The target is a lipocalin-like protein from Mucilaginibacter. The site lay mostly on its strands, where hydrophobic side chains sit among threonines, lysines and arginines, and it extended into nearby loops. The binder was a nanobody, numbered here sequentially along its chain rather than by an antibody scheme. All structures were computed, so every effect on binding is a prediction and not a measurement.

Target sequence: MKTNLIKCVAVSTVVIFSACGSESPDGIYVAKWKNEFSVADDTIIIKDNIVTKRTGYQKIRNGKLKPKEWSVQRWRFNDPDSPVIEPGEKEISIGTTTYKLIEP

Starting nanobody: QVQLQESGGGLVQAGGSLRLSCAASGSSIENLPVGWYRQAPGKQREFVAISLGGLILYAGSVKGRFTISRDNAKNTVYLQMNSLEPEDTAVYYCNVIEGTTLYWGQGTQVTVSA

Here is the predicted structure of the unmutated complex.
């Protein structure tokens, strides 16, 4: 039997964190986004505290889409030096981007 | 729109091996995330493996025994399953993510006898 708890250390009386002892929000999450420089599709897969983010994007130059490129990032959920993931109802957020759950 | 068809399942004794195939049509899957999931009777569908952008992730229970791979010329993804155990018995599904849409195959049954 695998416990979902990791050892947590209470470090202050005003600590409101999910970073210690929190179960990762496992699933597949997707978003499309665009800004003045790019359009993109993101896929985020979270499993057992491992976050893998794949972005397929096209740069916009002189009003035209360039060929599609891909990047992949991988990090441990809630590491202090990693992007902050804010779980929500059937979604997660990173910065201003909300990713919708498509597979738990 | 991608259509997926799994094959290669069957009955095998514990310790044996199988290779599953997932043939895709309708769109190239060369640069798309592809994965394998499984569902045992009475259980939720669970993650097995995924391949995206040169990175591969396995469920802990299959790491070291299963290998996901691709043949882009055939528009096909594979799951090589070695050292099979009765607990691996399930219907195996492949999936592909195109844009924000998740496409599933119909599944192939794998049965591992003691």
């Amino acid at each position: 039997m695998k416990t979902n708890l990791i050892k947590c250390v209470a470090v202050s009386t005003v600590v409101i964190f999910s970073a210690c002892g929190s179960e990762s929000p496992d699933g597949i999450y997707v978003a499309k986004w665009k800004n003045e420089f790019s359009v993109a599709d993101d896929t985020i897969i979270i499993k057992d505290n491992i976050v893998t983010k794949r972005t397929g994007y096209q740069k916009i130059r002189n009003g035209k889409l360039k060929p599609k490129e891909w990047s992949v990032q991988r990090w441990r959920f809630n590491d202090p030096d990693s992007p902050v993931i804010e779980p929500g109802e059937k979604e997660i957020s990173i910065g201003t981007t909300t990713y919708k759950l498509i597979e738990p | 729109q991608v259509q997926l068809q799994e094959s290669g399942g069957g009955l095998v004794q514990a310790g044996g091996s199988l290779r599953l195939s997932c043939a895709a049509s309708g769109s190239s899957i060369e640069n798309l995330p592809v994965g394998w999931y499984r569902q045992a009777p009475g259980k939720q569908r669970e993650f097995v493996a995924i391949s995206l952008g040169g990175l591969i992730l396995y469920a802990g229970s299959v790491k070291g025994r299963f290998t996901i791979s691709r043949d882009n010329a055939k528009n096909t993804v594979y799951l090589q399953m070695n050292s099979l155990e009765p607990e691996d018995t399930a219907v195996y599904y492949c999936n592909v993510i195109e844009g924000t849409t998740l496409y599933w195959g119909q599944g192939t049954q794998v049965t591992v006898s003691a």

In the starting model, the nanobody's CDR1 lay against target R54 and W70, and CDR2 covered target I45, T52, R54, V72 and R74. CDR3 reached target I28, V30, A31, K32, I102 and E103, while the framework touched target K47 and E103. This design was the first baseline.

## Mutant 1: positions 31, 99 and 102

The changes were N to L at position 31, G to K at position 99 and L to I at position 102, and the modelled interaction got weaker. In CDR1, N31 had packed on target W70 and made backbone hydrogen bonds to it and to target R54. Leucine kept only the bond to R54. In CDR3, K99 merely brushed target K32, a like charge, and the new isoleucine held target I102 but lost E103. Binder L52 also came off target R54. Any of these could have contributed, and none of the changes was kept.

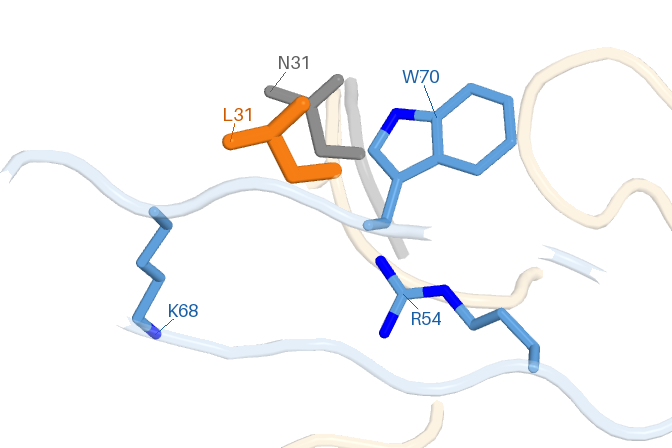
N to L at position 31 near target R54, K68 and W70, with the old side chain gray, the new one orange and target residues blue. Only one of the repeated predictions is pictured each time, with dashes for its possible hydrogen bonds; some don't hold up in repeat predictions, and the text doesn't count them.

## Mutant 2: position 99

On its own, G to M at position 99 weakened the modelled interaction. The glycine had only grazed target K32 and D41, whereas methionine made a backbone hydrogen bond to K32 and packed on D41. Those added contacts do not explain the result. A greasy side chain may sit poorly beside a carboxylate, or the loop may need glycine's flexibility. G99 stayed.

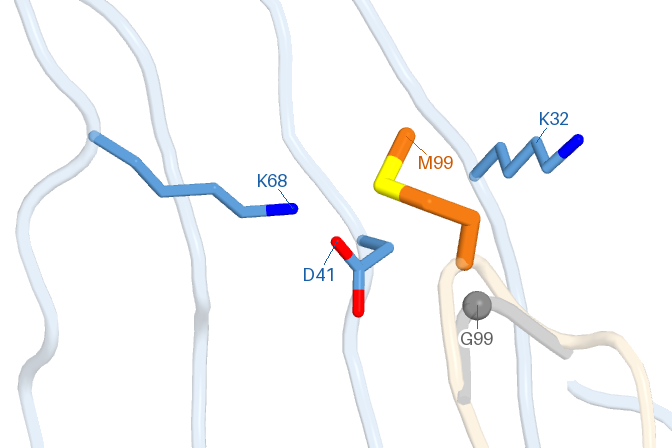
G to M at position 99, with target K32, D41 and K68.

## Mutant 3: positions 31 and 57

With N to Y at position 31 and L to W at position 57, the modelled interaction got stronger. Y31 gave up the backbone hydrogen bonds but still packed on target W70, a natural partner for an aromatic ring. In CDR2, L57 had hardly reached the target, while tryptophan lay on target I45 and K47. A broad indole can cover both a hydrophobic side chain and the aliphatic stem of a lysine.

Elsewhere, binder Y37, L102 and W104 gained target P104. Binder P33 lost target R54, Y37 lost E103, and I97 lost I28. The new packing at position 57 is a plausible source of the gain, though the changes were not separated here. Both entered the baseline.

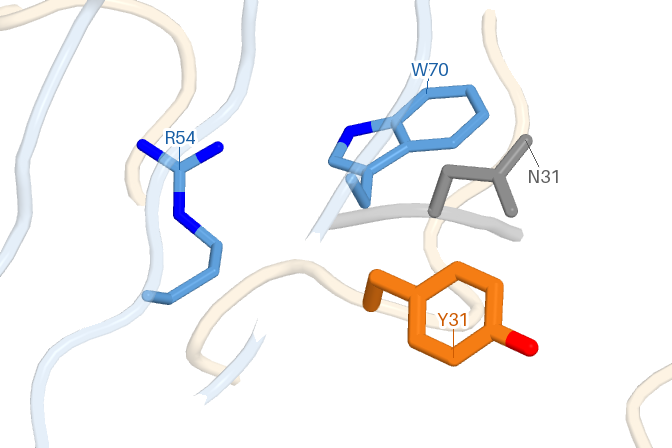
N to Y at position 31, with target R54 and W70.

## Mutant 4: positions 50, 53 and 97

Combining I to E at position 50, G to L at position 53 and I to L at position 97 made the modelled interaction much weaker. The model could no longer place the nanobody reliably. In the baseline, binder I50 packed on target I45, the G53 backbone hydrogen-bonded to target R74, and binder I97 packed on target I102. A charge against I45 could be costly, as could bulk in place of the glycine, but the blame cannot be assigned. The baseline stood.

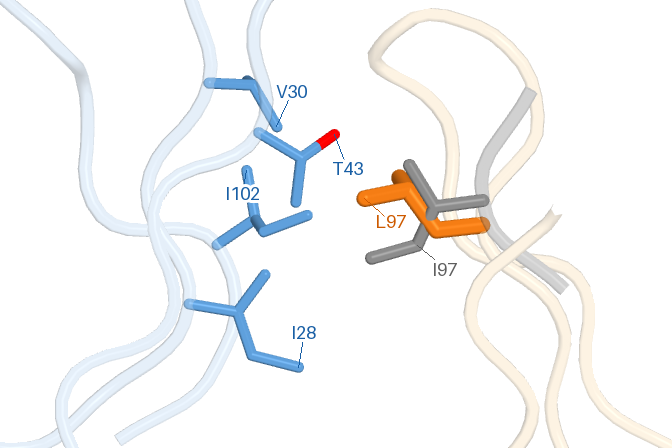
I to L at position 97, with target I28, V30, T43 and I102.

## Mutant 5: positions 32, 55 and 97

This mutant carried L to I at position 32, L to V at position 55 and I to L at position 97, and its modelled interaction was far weaker. Position 32 still barely met target R54. The shorter V55 kept target R74 but lost T52, and L97 packed on target T43 instead of I102. Binder P33 lost T43, and binder T100 lost target A31.

The changes look conservative, but leucine and isoleucine branch at different carbons and fill space differently. Leucine at 97 had now appeared in both large losses, which made it a suspect without proving the case. Nothing was carried forward.

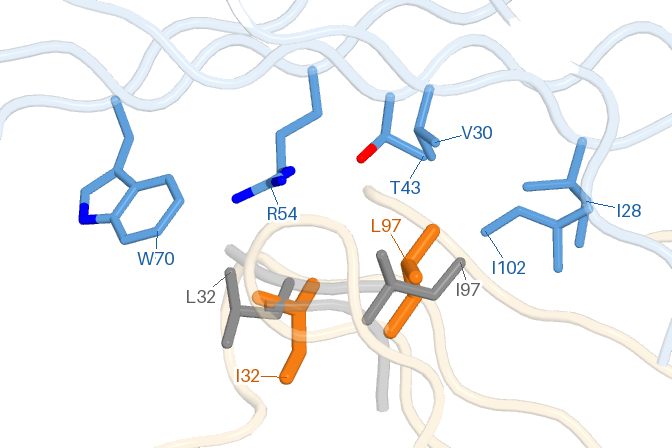
I to L at position 97 and L to I at position 32, with target I28, V30, T43, R54, W70 and I102.

## Mutant 6: position 52

The modelled interaction got weaker with L to F at position 52. This CDR2 leucine packed on target I45, T52 and R54. Phenylalanine kept them all and added target T43, but binder I97 lost target I102. The larger ring may have gained its extra reach by disturbing the fit of CDR3. Leucine was retained.

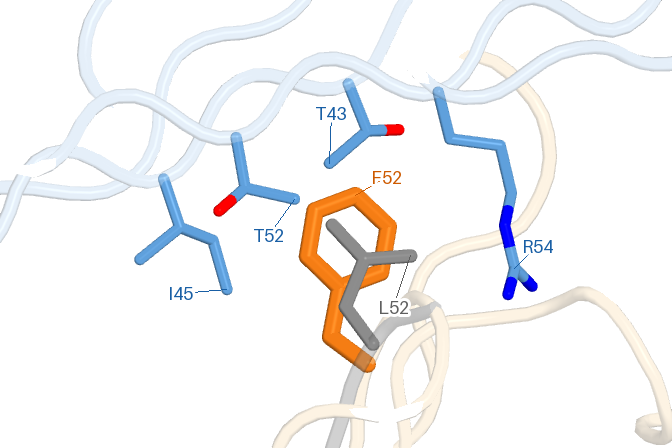
L to F at position 52, with target T43, I45, T52 and R54.

## Mutant 7: positions 52, 53 and 100

Together, L to Y at position 52, G to D at position 53 and T to S at position 100 weakened the modelled interaction sharply. No trustworthy binding arrangement emerged, so only the old contacts can be read. Binder L52 had sat among target I45, T52 and R54, G53 had bonded to target R74, and T100 had packed on target V30, A31 and K32. Another ring at 52, a side chain at 53 and the missing methyl at 100 were all possible causes. The baseline was unchanged.

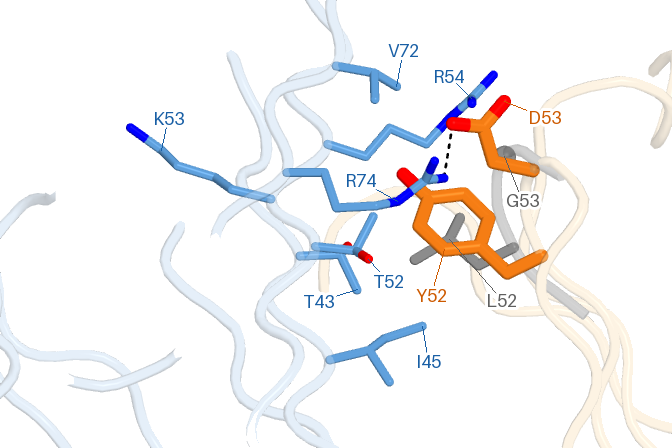
L to Y at position 52 and G to D at position 53, with target residues including I45, T52, R54 and R74.

## Mutant 8: position 97

A single change, I to S at position 97, left the modelled interaction much weaker. The isoleucine had packed on target I102, and with serine the model found no dependable placement. A small polar side chain cannot supply the same hydrophobic surface, so I97 probably anchored CDR3 or supported its shape. It remained in the baseline.

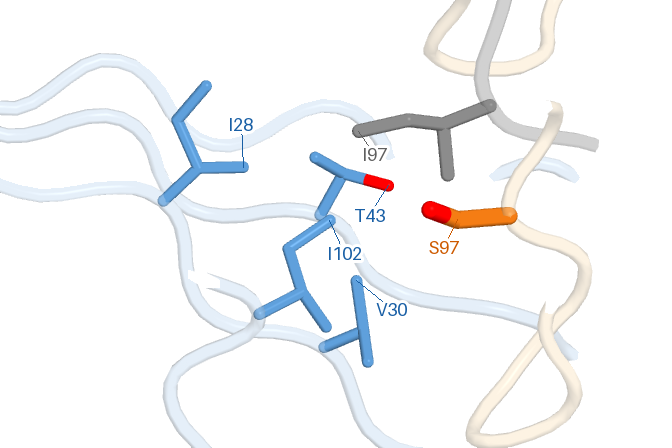
I to S at position 97, with target I28, V30, T43 and I102.

## Mutant 9: positions 31, 32 and 100

After Y to V at position 31, L to N at position 32 and T to I at position 100, the modelled interaction was about the same. V31 still packed on target W70 and gained a backbone hydrogen bond to target R54. N32 also hydrogen-bonded to R54, which the leucine had only skimmed. I100 covered target V30, A31 and K32 as threonine had, consistent with their shared beta branching. Binder L55 traded target R74 for I45. The changes may have been individually neutral or may have cancelled, and they were not adopted.

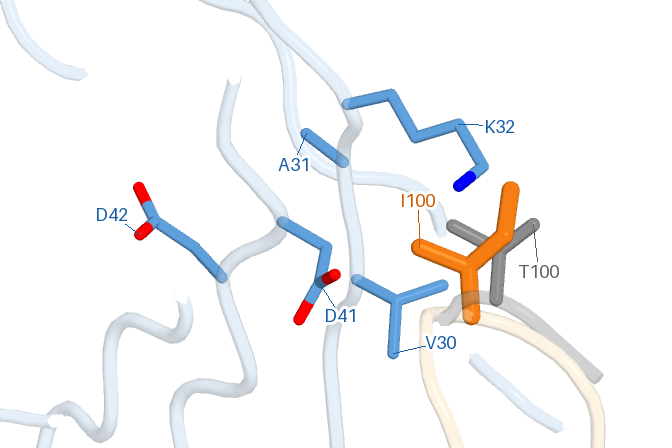
T to I at position 100, with target V30, A31, K32, D41 and D42.

## Mutant 10: positions 32 and 97

Pairing L to A at position 32 with I to Y at position 97 gave a far weaker modelled interaction. The nanobody's position on the target became uncertain. Binder L32 had had little contact with target R54 to lose, so suspicion falls mainly on the tyrosine, which replaced the isoleucine packed on target I102. Taken with the serine and leucine mutants, this suggests that position 97 needed a particular shape as well as hydrophobicity. Both changes were dropped.

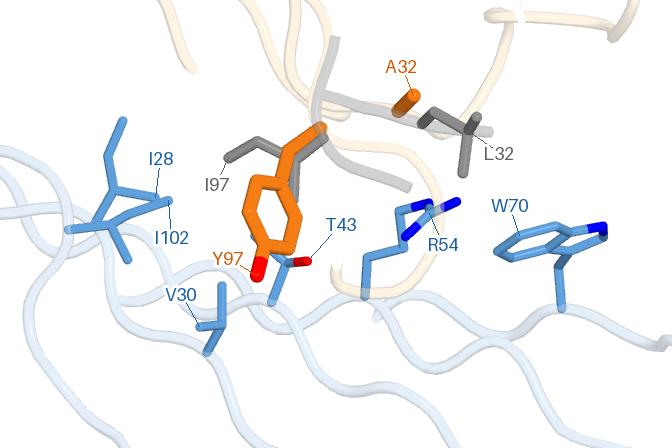
I to Y at position 97 and L to A at position 32, with target I28, V30, T43, R54, W70 and I102.

## Mutant 11: position 102

Changing L to Y at position 102 made the modelled interaction weaker. The binder's leucine had packed on target I102 and P104. Tyrosine kept I102 but exchanged P104 for E103. Binder P33 regained target R54, and G99 made a backbone hydrogen bond to target D41, yet these did not compensate. Leucine probably fitted the nonpolar surface of this target loop better, and it stayed.

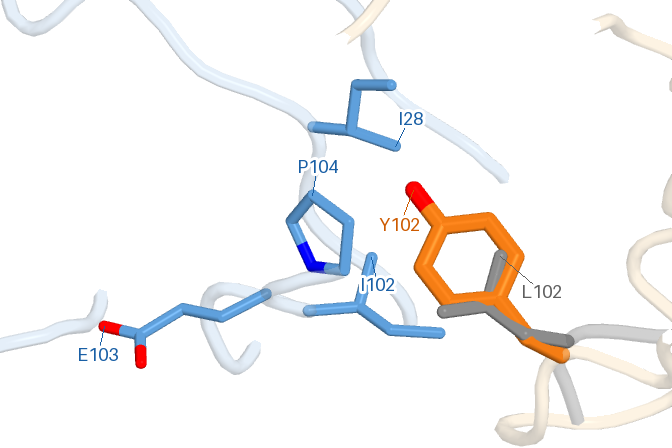
L to Y at position 102, with target I28, I102, E103 and P104.

## Mutant 12: position 32

The modelled interaction became stronger with L to D at position 32. Where leucine had scarcely touched target R54, aspartate formed a salt bridge with it. The gain came even though binder L102 lost its contact with target I102. Pairing a carboxylate with the arginine is the likeliest explanation, and D32 joined the baseline.

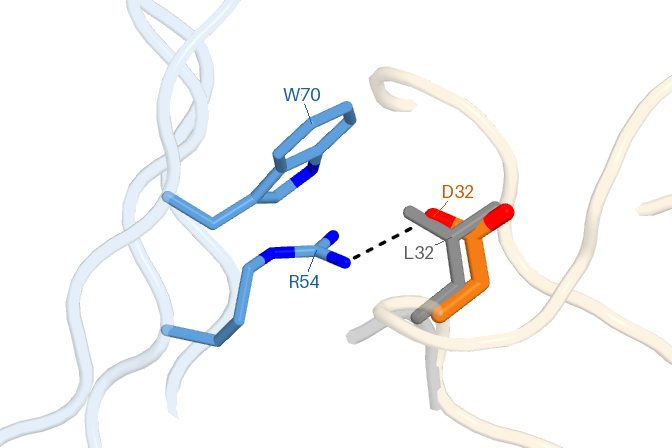
L to D at position 32, with target R54 and W70.

## Mutant 13: positions 32, 33 and 55

Next came D to L at position 32, P to Y at position 33 and L to V at position 55, and the modelled interaction got stronger. The salt bridge to target R54 disappeared, and L32 made no lasting contact. However, where binder P33 had packed on target T43, tyrosine reached the hydrophobic target residues I28 and I45. V55 kept target R74 and lost T52. Neighbouring binder residues filled in: L52 gained target T43, W57 gained T52, and I97 gained V30.

I infer that better hydrophobic coverage outweighed the lost charge pair, although the tyrosine was not tested alone. The result also showed that V55, present in mutant 5, was acceptable in this setting. All three changes went into the baseline.

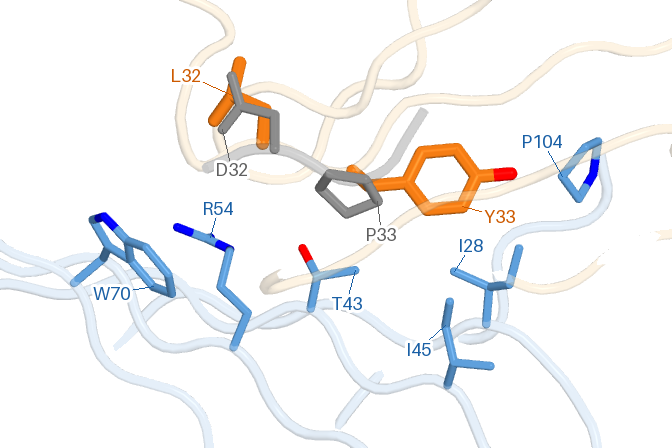
P to Y at position 33 and D to L at position 32, with target residues including I28, T43, I45 and R54.

## Mutant 14: position 31

Reverting Y to N at position 31 left the modelled interaction essentially unchanged. Asparagine packed on target W70, as tyrosine had, and restored the backbone hydrogen bond to target R54. The ring was therefore dispensable in this background, which points indirectly to W57 as the useful change in mutant 3. The baseline kept Y31.

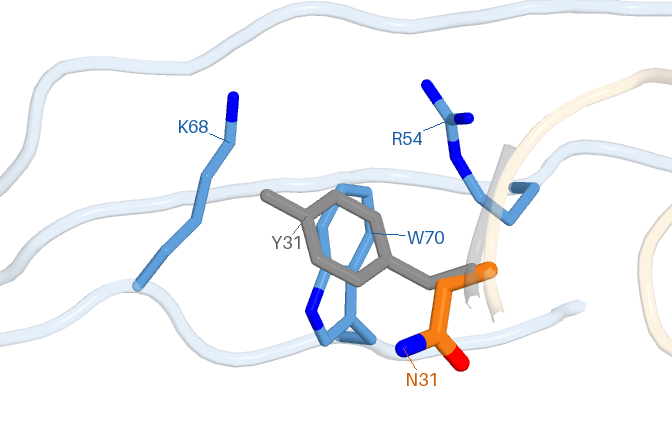
Y to N at position 31, with target R54, K68 and W70.

## Mutant 15: position 102

With L to P at position 102, the modelled interaction weakened. In this baseline the leucine again spanned target I102 and P104, and proline reached only I102. Binder Y33 picked up target T43 without making good the loss. Proline also constrains the backbone, but it shared the loss of P104 with tyrosine, which suggests that this contact mattered. The change was discarded.

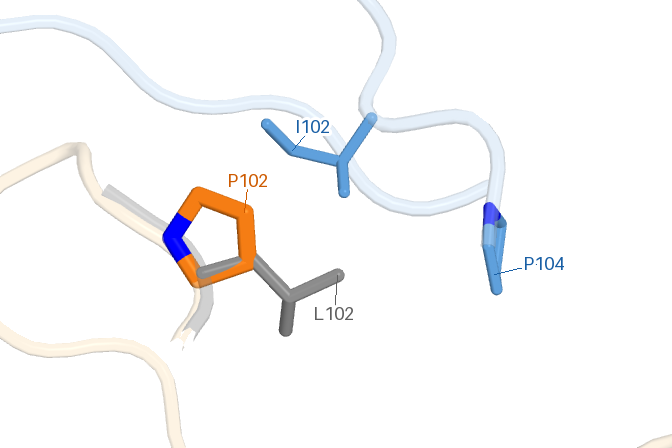
L to P at position 102, with target I102 and P104.

## Mutant 16: positions 53 and 95

A much weaker modelled interaction followed G to L at position 53 and N to I at position 95. Binder G53 had lightly touched target W70 and V72, and leucine packed on V72. In CDR3, I95 lost the asparagine's faint contact with target P104. Binder L52 came away from target T43 and T52, and I97 from V30. Bulk at 53 may have pushed CDR2 out of place, consistent with the earlier mutants that replaced this glycine, though it was never changed alone. Neither change was kept.

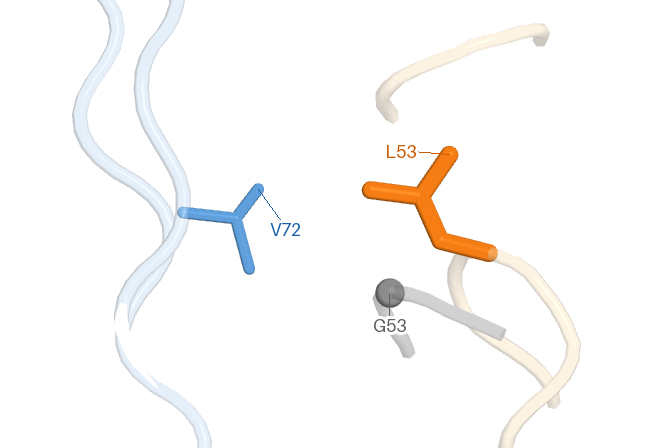
G to L at position 53 beside target V72, with the old binder laid onto the new pose.

## Mutant 17: position 31

Y to F at position 31 made no appreciable difference to the modelled interaction. Both rings packed on target W70, so the tyrosine hydroxyl apparently added little. The baseline stayed as it was.

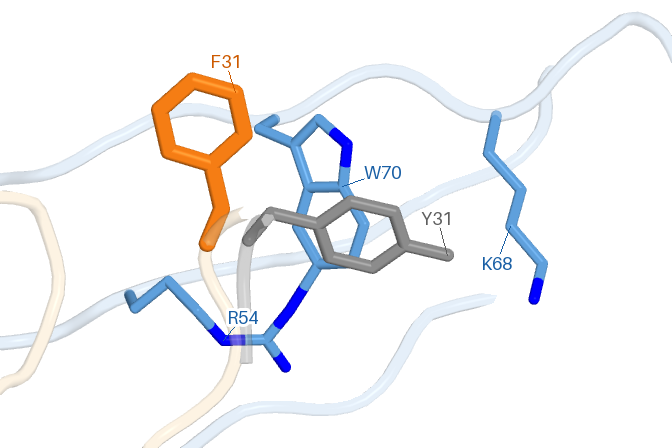
Y to F at position 31, with target R54, K68 and W70.

## The resulting design and what the site favors

The best design was mutant 13, which differed from the start by Y31, Y33, V55 and W57. Its modelled interaction was far stronger than the starting nanobody's, and its interface was predicted with confidence.

Final nanobody: QVQLQESGGGLVQAGGSLRLSCAASGSSIEYLYVGWYRQAPGKQREFVAISLGGVIWYAGSVKGRFTISRDNAKNTVYLQMNSLEPEDTAVYYCNVIEGTTLYWGQGTQVTVSA

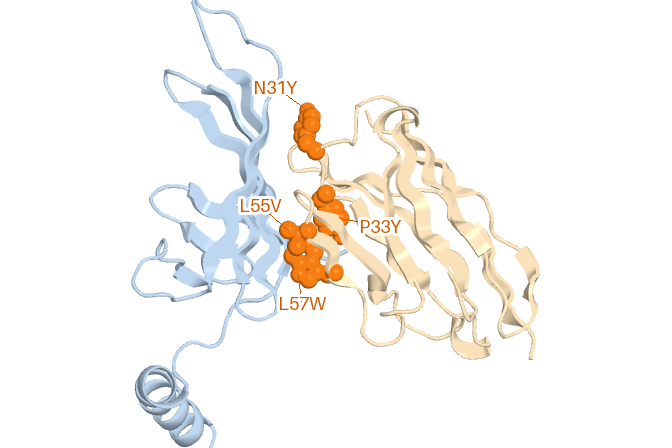
The whole final complex, with the target pale blue, the binder pale orange and side chains that differ from the start as orange spheres.

The predictions favored a binder that covered the target's hydrophobic strand surface with closely fitted side chains. That meant tyrosine at 33 over target I28 and I45, tryptophan at 57 over target I45, K47 and T52, and leucine at 52 among target T43, I45, T52 and R54. Both aromatics arrived alongside other changes, so their credit is inferred. In CDR3, the models favored isoleucine at 97 against target V30 and I102, and leucine at 102 against target I102 and P104, with framework Y37 and W104 also on P104.

Other positions appeared more forgiving. Tyrosine, phenylalanine or asparagine at 31 served equally against target W70, valine at 55 sufficed against target R74, and threonine or isoleucine at 100 covered target V30, A31 and K32. Acidic residues could pair with the target's basic ones. Binder E98, never varied, formed a salt bridge with target K68, and aspartate at 32 strengthened the predicted interaction in the P33 background, although the best design did without it.

The predictions argued against replacing I97, putting a ring at 52, giving up target P104 at position 102, or placing methionine at 99. More tentatively, they favored keeping glycine at 53. Extra contacts alone were a poor guide, especially when they came at the expense of packing elsewhere.